The target is a LuxR-family transcriptional regulator from Kutzneria sp., the maltose regulon positive regulatory protein, or possibly one domain of it.

Target sequence: MLDVGAARTAPCHDPAKPSVPRTPLEELSEREDEIARLVARGLTNRQVATHLGISPHTVNFHLRRIFRKLSITTRVRLGHLIAQVDSEHGTPVSR

Starting minibinder sequence: PSFDELVDRLPDRFLDRLFARALRRVRRASGGRWSEARVEREAWRFWQRFGDLAEERLQPRTLRELERAFDRYFDRVERYLRAQ

Predicted complex (target, then binder):
Amino acid sequence: MLDVGAARTAPCHDPAKPSVPRTPLEELSEREDEIARLVARGLTNRQVATHLGISPHTVNFHLRRIFRKLSITTRVRLGHLIAQVDSEHGTPVSR
Amino acid sequence: PSFDELVDRLPDRFLDRLFARALRRVRRASGGRWSEARVEREAWRFWQRFGDLAEERLQPRTLRELERAFDRYFDRVERYLRAQ
Repeated sequence: MLDVGAARTAPCHDPAKPSVPRTPLEELSEREDEIARLVARGLTNRQVATHLGISPHTVNFHLRRIFRKLSITTRVRLGHLIAQVDSEHGTPVSR
Repeated sequence: PSFDELVDRLPDRFLDRLFARALRRVRRASGGRWSEARVEREAWRFWQRFGDLAEERLQPRTLRELERAFDRYFDRVERYLRAQ
């Protein structure tokens, strides 16, 4: 049974973050962002491929590039990274 | 323009067609001795290596450069496979 996790726990820290490159997600192309978010939702390569009208091999080609850009190696890490970025850009309201 | 930007602007089916070409080239180089499953596995492995090479070293900037790099790479793959 998966726990939904802390729907609103990220405490605000100093808002004056230095110009730290927060997330390579801003470096993803529109297509790469689309693929990354589908994968983060748990879609398989085949489901992503069907959604986009391409083959699973092409999905994997893009995923390898996404993983390299984000310096991650797994789909689980991709999901965590996207959830982290979304919480940093939005209010921590889980609604 | 970077290779990143090139890949983002590729036509939706371009990479599919290129992979199909890789499959055909690997199948041909196998001389009919491999099962289709093995042909697909080997083509997939070489395809991944081509993607890494293009991204890390070649950085093609146009579709023509990408296709030329693909052809040169798979010419070498075919030569390698025929020597097996």

All structures and binding effects described here are inferred by computation, and none has been measured.

The first trial makes the change p.Thr62Asp in a loop of the binder, and predicted affinity rises. The starting design cannot be placed on the target with confidence, whereas the variant can. Asp62 itself has no lasting contact with the target, so the gain is presumably indirect, perhaps through the shape of the loop or the binder's charge. This variant becomes the template, the best design so far, on which the next change is made and against which it is judged.

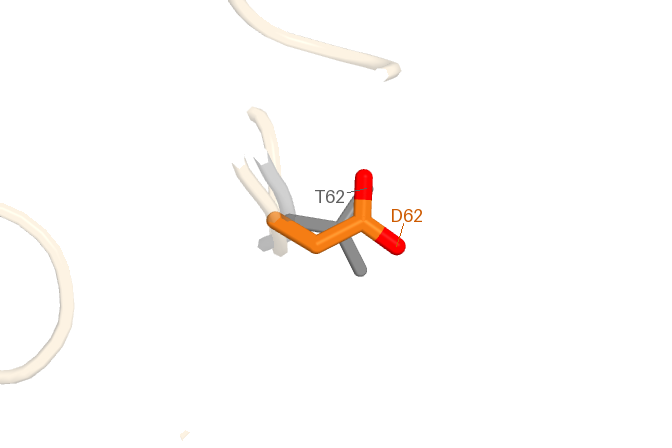
The site of p.Thr62Asp, with no target residue near enough to draw; close-ups show the old side chain in gray, the new one in orange and target residues in blue. Here and below, any dashes link polar atoms that lie close in one sampled model; the text follows the consensus of the predictions, so the two can differ.

With p.Glu55Tyr, in the binder's third helix, predicted affinity falls. Glu55 lies against target Arg68 and forms a salt bridge with it, while the tyrosine variant has no reliable docking position. An aromatic ring can stack on arginine, but it lacks the negative charge that this site appears to favor.

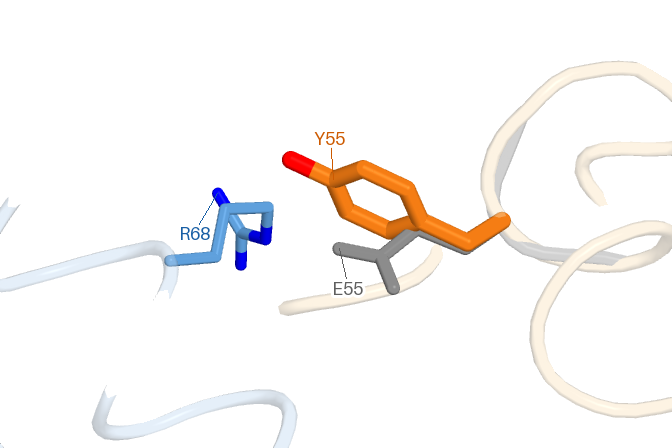
The change p.Glu55Tyr beside target Arg68.

Predicted affinity falls when p.Glu40Ser is made earlier in the same helix. In the template, Glu40 makes a hydrogen bond to target His57; with serine, the arrangement of the complex becomes uncertain. Serine can also form hydrogen bonds, but is probably too short to reach the imidazole ring.

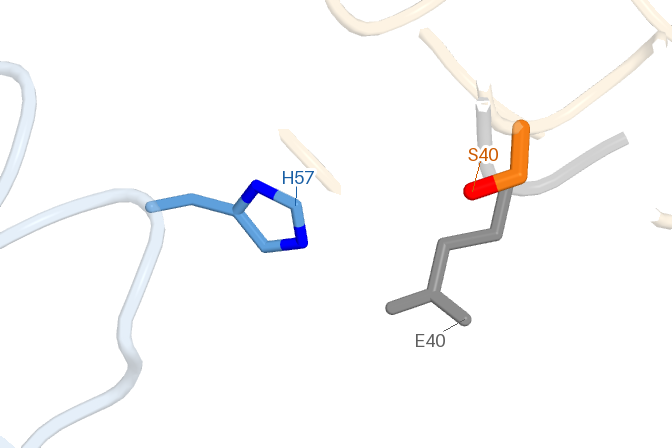
The change p.Glu40Ser with target His57.

The next trial combines p.Gln48Phe/p.Glu55Pro, both in the third helix, and predicted affinity falls steeply. Gln48 only grazes target Asn60 and Arg64, while Glu55 pairs with Arg68, and the variant yields no dependable model of the complex. Proline removes that charge and tends to disrupt a helix when placed well inside it. That is a plausible cause, but its effect cannot be separated from that of the new phenylalanine.

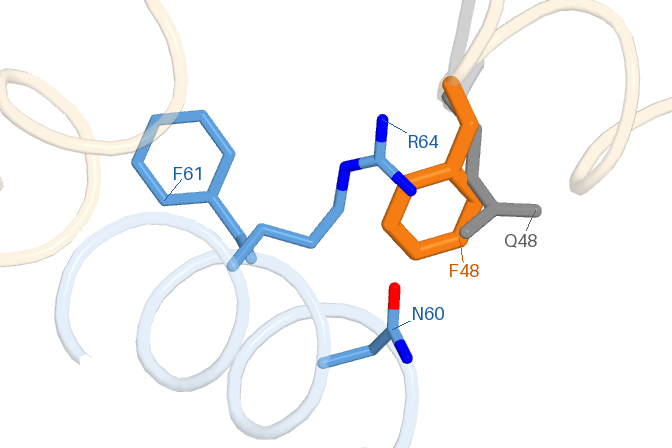
The change p.Gln48Phe among target Asn60, Phe61 and Arg64.

For p.Leu15Tyr/p.Trp47Gln, the result is a fall in predicted affinity. Leu15, in the binder's second helix, rests on target Thr58 and Phe61, and Trp47, in the third, brushes His57. The variant cannot be docked with confidence. Tyrosine may be too bulky or polar for the leucine's place, and glutamine gives up a large nonpolar surface; either or both could be responsible.

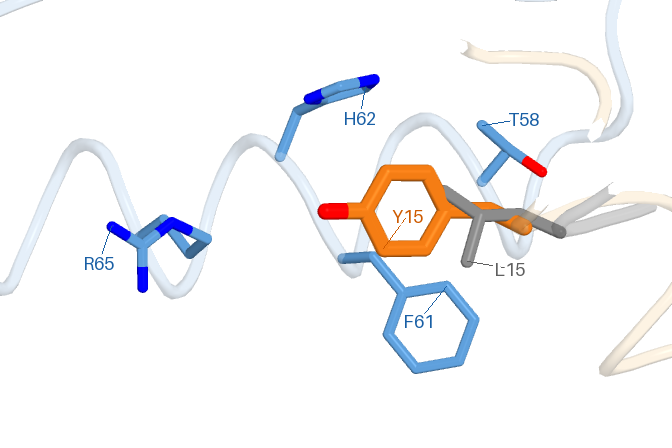
The change p.Leu15Tyr near target Thr58, Phe61, His62 and Arg65.

Lengthening an acid in the binder's first helix, p.Asp8Glu, makes predicted affinity fall. Asp8 sits against target Ser29 and forms salt bridges with Arg65 and Lys69, although the like-charged Glu32 is close by. Glutamate keeps the charge, yet the binding geometry is no longer well defined. The extra methylene may carry the carboxylate past its positive partners or too near Glu32.

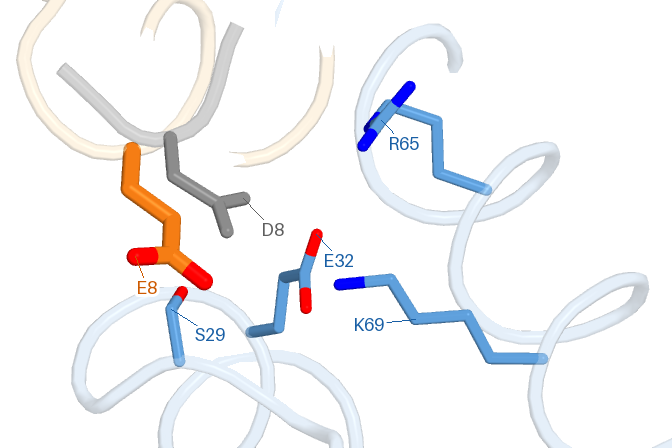
The change p.Asp8Glu surrounded by target Ser29, Glu32, Arg65 and Lys69.

With p.Asp4Pro, near the beginning of the first helix, predicted affinity rises. The salt bridge from Asp4 to target Arg65 gives way to a hydrogen bond between the backbone of Pro4 and the same arginine. Proline is well tolerated in the first turn of a helix, and its rigidity may hold the backbone carbonyl in a useful orientation. The change joins p.Thr62Asp in the template.

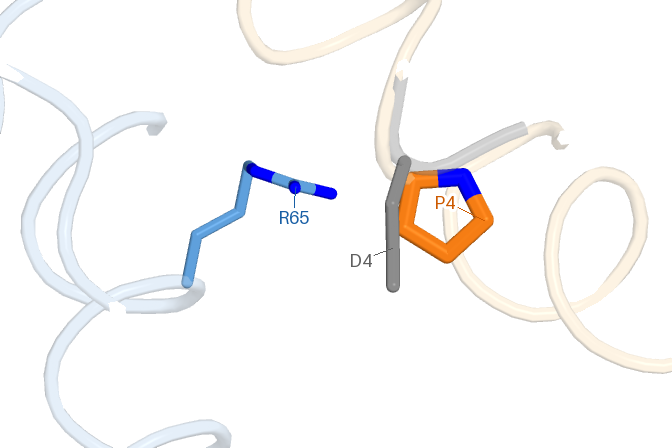
The change p.Asp4Pro next to target Arg65.

A trial of p.Asp52Tyr, in the third helix, brings a large fall in predicted affinity. Asp52 forms a salt bridge with target Arg64, whereas Tyr52 finds no consistent partner on the target. The likely cost is the loss of a negative charge facing an arginine-rich surface, with no packing by the ring to make up for it.

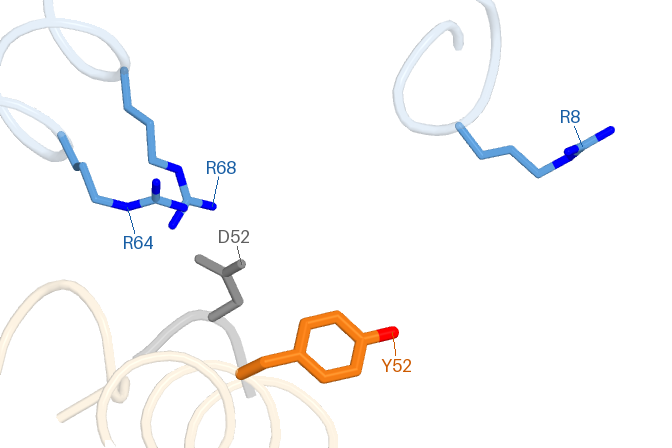
The change p.Asp52Tyr with target Arg8, Arg64 and Arg68.

Predicted affinity falls sharply with p.Asp12Glu, in the second helix. Asp12 forms a salt bridge with target Arg31, makes a hydrogen bond to His62 and fits against Ile54 and Thr58. The glutamate variant has no trustworthy placement on the target. As at binder position 8, charge alone is evidently not enough: a longer side chain probably cannot satisfy all these neighbors at once.

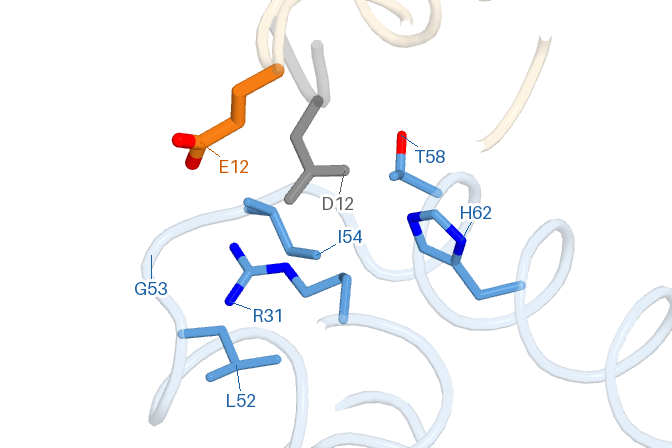
The change p.Asp12Glu amid target Arg31, Leu52, Gly53, Ile54, Thr58 and His62.

Under p.Tyr73Phe, in the binder's fourth helix, predicted affinity holds about level. Neither residue keeps up a contact with the target, so the hydroxyl seems to matter little for recognition. The template retains tyrosine.

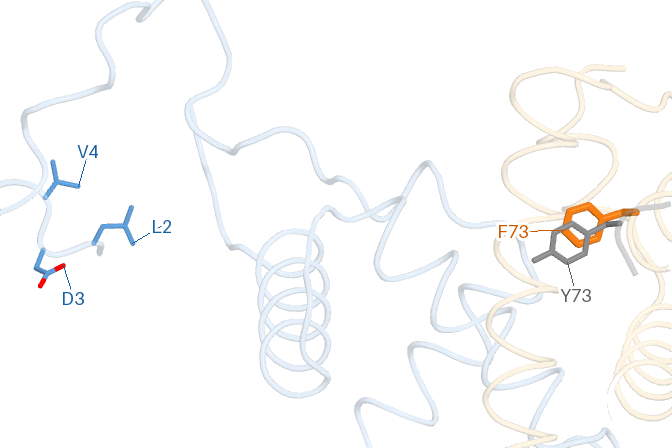
The change p.Tyr73Phe with target Leu2, Asp3 and Val4.

The change p.Asp16Asn, in the second helix, causes predicted affinity to fall a long way. Asp16 lies against target Ser55 and makes hydrogen bonds to its backbone and to Thr58. With asparagine, no convincing complex emerges. The amide is almost the same size as the carboxylate, but is neutral and replaces an accepting oxygen with a donating nitrogen. The site therefore seems to need a strong hydrogen-bond acceptor.

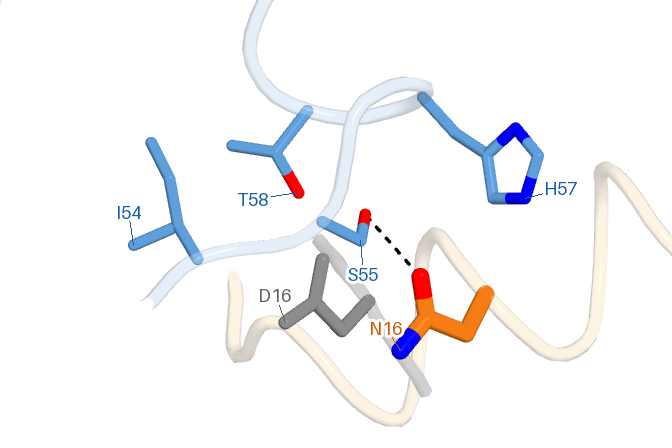
The change p.Asp16Asn near target Ile54, Ser55, His57 and Thr58.

When p.Leu58Phe is made late in the third helix, predicted affinity stays much the same. Like the leucine, the phenylalanine has no persistent contact with the target, so its added surface apparently goes unused. The change is not kept.

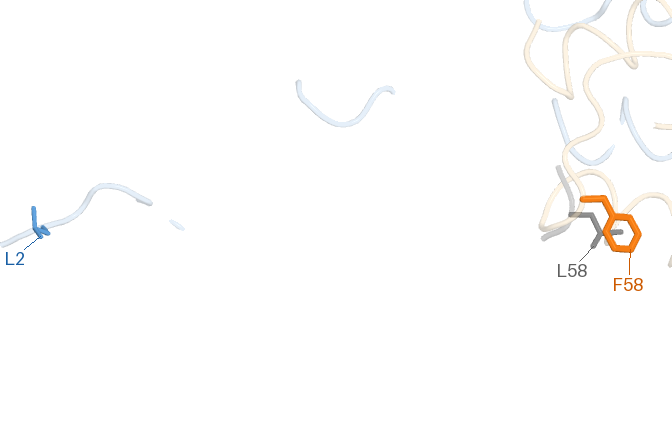
The change p.Leu58Phe with target Leu2.

The following trial pairs p.Asp16Glu/p.Gly51Phe, and predicted affinity rises steeply. Binder Glu16 preserves the aspartate's contacts with target Ser55 and Thr58 and adds a further hydrogen bond to Ser55, consistent with a need for a carboxylate here. In the third helix, Gly51 has no stable contact, whereas Phe51 packs against target Phe61. Replacing glycine may also steady the helix. Meanwhile, binder Leu15 loses touch with Thr58. Both changes offer plausible gains, but neither is tested alone, so the credit belongs to the pair. Both enter the template.

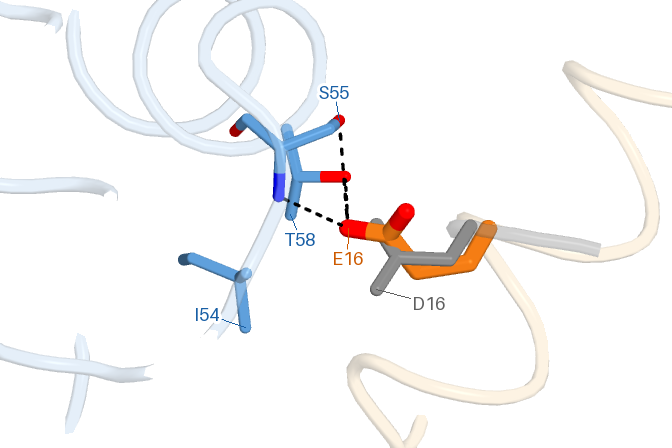
The change p.Asp16Glu beside target Ile54, Ser55 and Thr58.

Predicted affinity is essentially unchanged by p.Gln48Met. In the current template, binder Gln48 leans on target Arg64, and methionine does likewise. The contact seems to depend more on a flexible side chain of suitable length than on the amide group. Glutamine stays.

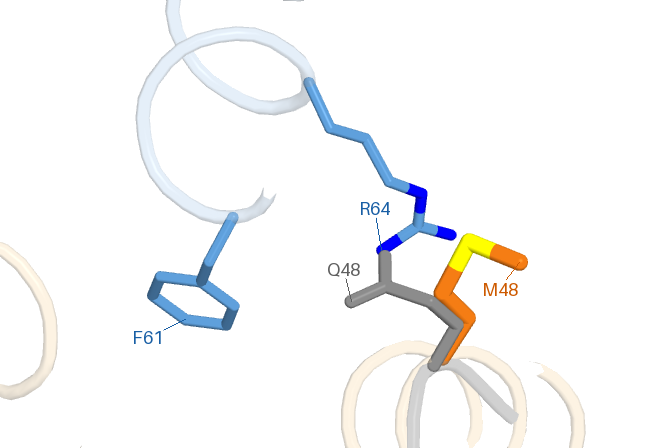
The change p.Gln48Met with target Phe61 and Arg64.

With p.Val7Met, in the first helix, predicted affinity falls. Both side chains pack against target Phe61 and Arg65, but the backbone hydrogen bond from binder Pro4 to Arg65 disappears in the variant. The longer methionine may nudge the arginine or the end of the helix out of position, where the compact valine leaves room for that bond.

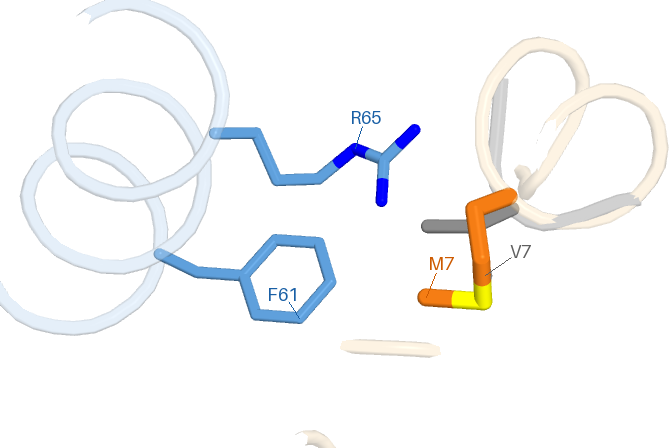
The change p.Val7Met against target Phe61 and Arg65.

Exchanging aromatic residues in the third helix, p.Trp47Tyr, leaves predicted affinity about where it is. Binder Trp47 rests on target Phe61 in this template, and tyrosine keeps the contact, suggesting that either ring will serve. Tryptophan is retained.

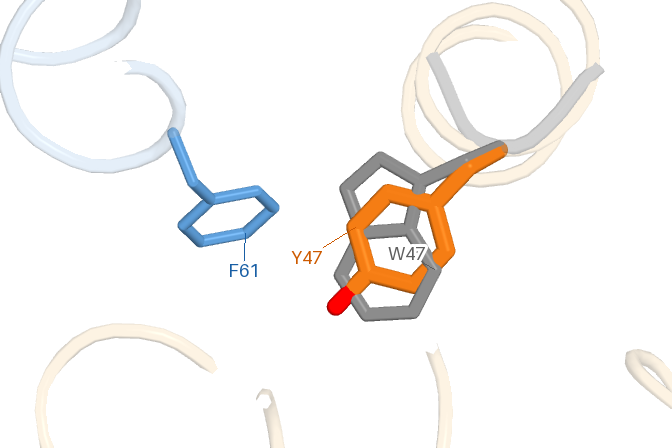
The change p.Trp47Tyr next to target Phe61.

For the combination p.Val7Met/p.Gln48Met, predicted affinity falls. The binder shifts on the target: Met48 now reaches Phe61, Arg65 and Arg68 as well as Arg64, and binder Leu10 also meets Phe61. Met7 keeps the valine's partners, Phe61 and Arg65, but the Pro4 hydrogen bond is again lost, and binder Trp44 parts from Phe61. Since p.Val7Met is unfavorable alone and p.Gln48Met is about neutral, position 7 is the likelier cause. The wider contacts of Met48 do not compensate, and the template stands.

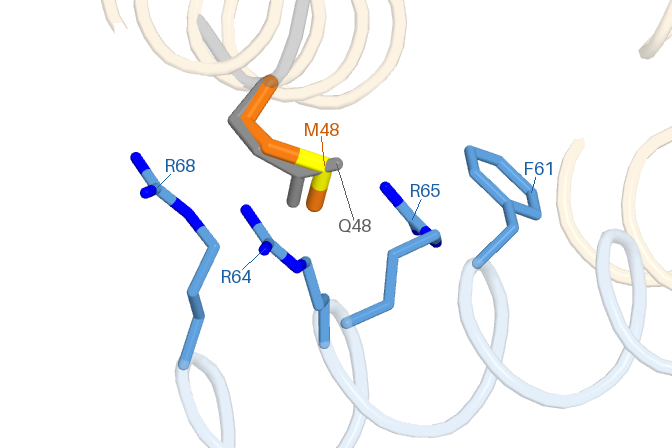
The change p.Gln48Met among target Phe61, Arg64, Arg65 and Arg68.

The best design overall carries p.Asp4Pro/p.Asp16Glu/p.Gly51Phe/p.Thr62Asp. Its predicted affinity is far above that of the starting design, and its interface is modelled with confidence.

Final sequence: PSFPELVDRLPDRFLERLFARALRRVRRASGGRWSEARVEREAWRFWQRFFDLAEERLQPRDLRELERAFDRYFDRVERYLRAQ

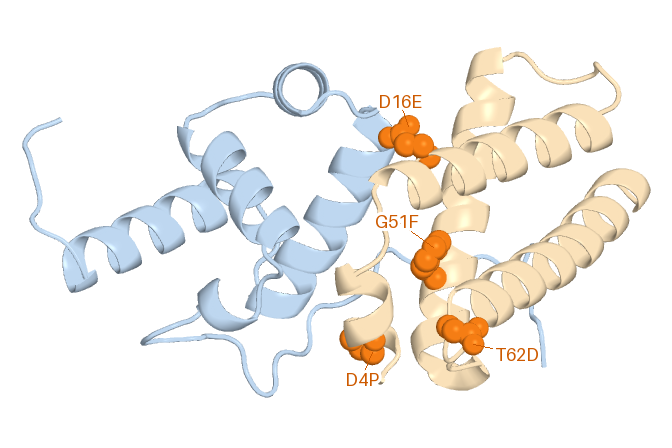
The whole final complex, with the target in pale blue, the binder in pale orange and the side chains that differ from the start as orange spheres.

The predictions favor a binder that covers target Phe61 with nonpolar side chains and places acids at the polar sites around it. Binder Val7, Leu15, Trp44, Trp47 and Phe51 gather on that ring. Position 7 does better with compact valine than with methionine, and position 47 accepts tryptophan or tyrosine. Nearby, binder Phe19, Glu40 and Trp44 lie against target His57, with serine a poor substitute at position 40. Position 48 can meet target Arg64 with either glutamine or methionine.

The acids need the appropriate reach as well as charge. Aspartate is preferred to glutamate at binder position 8, facing target Arg65 and Lys69, and at position 12, facing Arg31 and His62. Position 16 favors a carboxylate for target Ser55 and Thr58, with glutamate appearing in the best design together with Phe51. Binder Asp52 and Glu55 both pair with target Arg68 in the final model and are best kept acidic. Proline at position 4 offers its backbone to target Arg65, and aspartate at loop position 62 is favored without a steady contact of its own.

The predictions argue against lengthening the binder's closely fitted Asp8 and Asp12, neutralizing position 16, putting tyrosine in place of the acids at 52 and 55, or crowding position 7. Conservative changes at positions 58 and 73, which do not engage the target steadily, bring no predicted gain.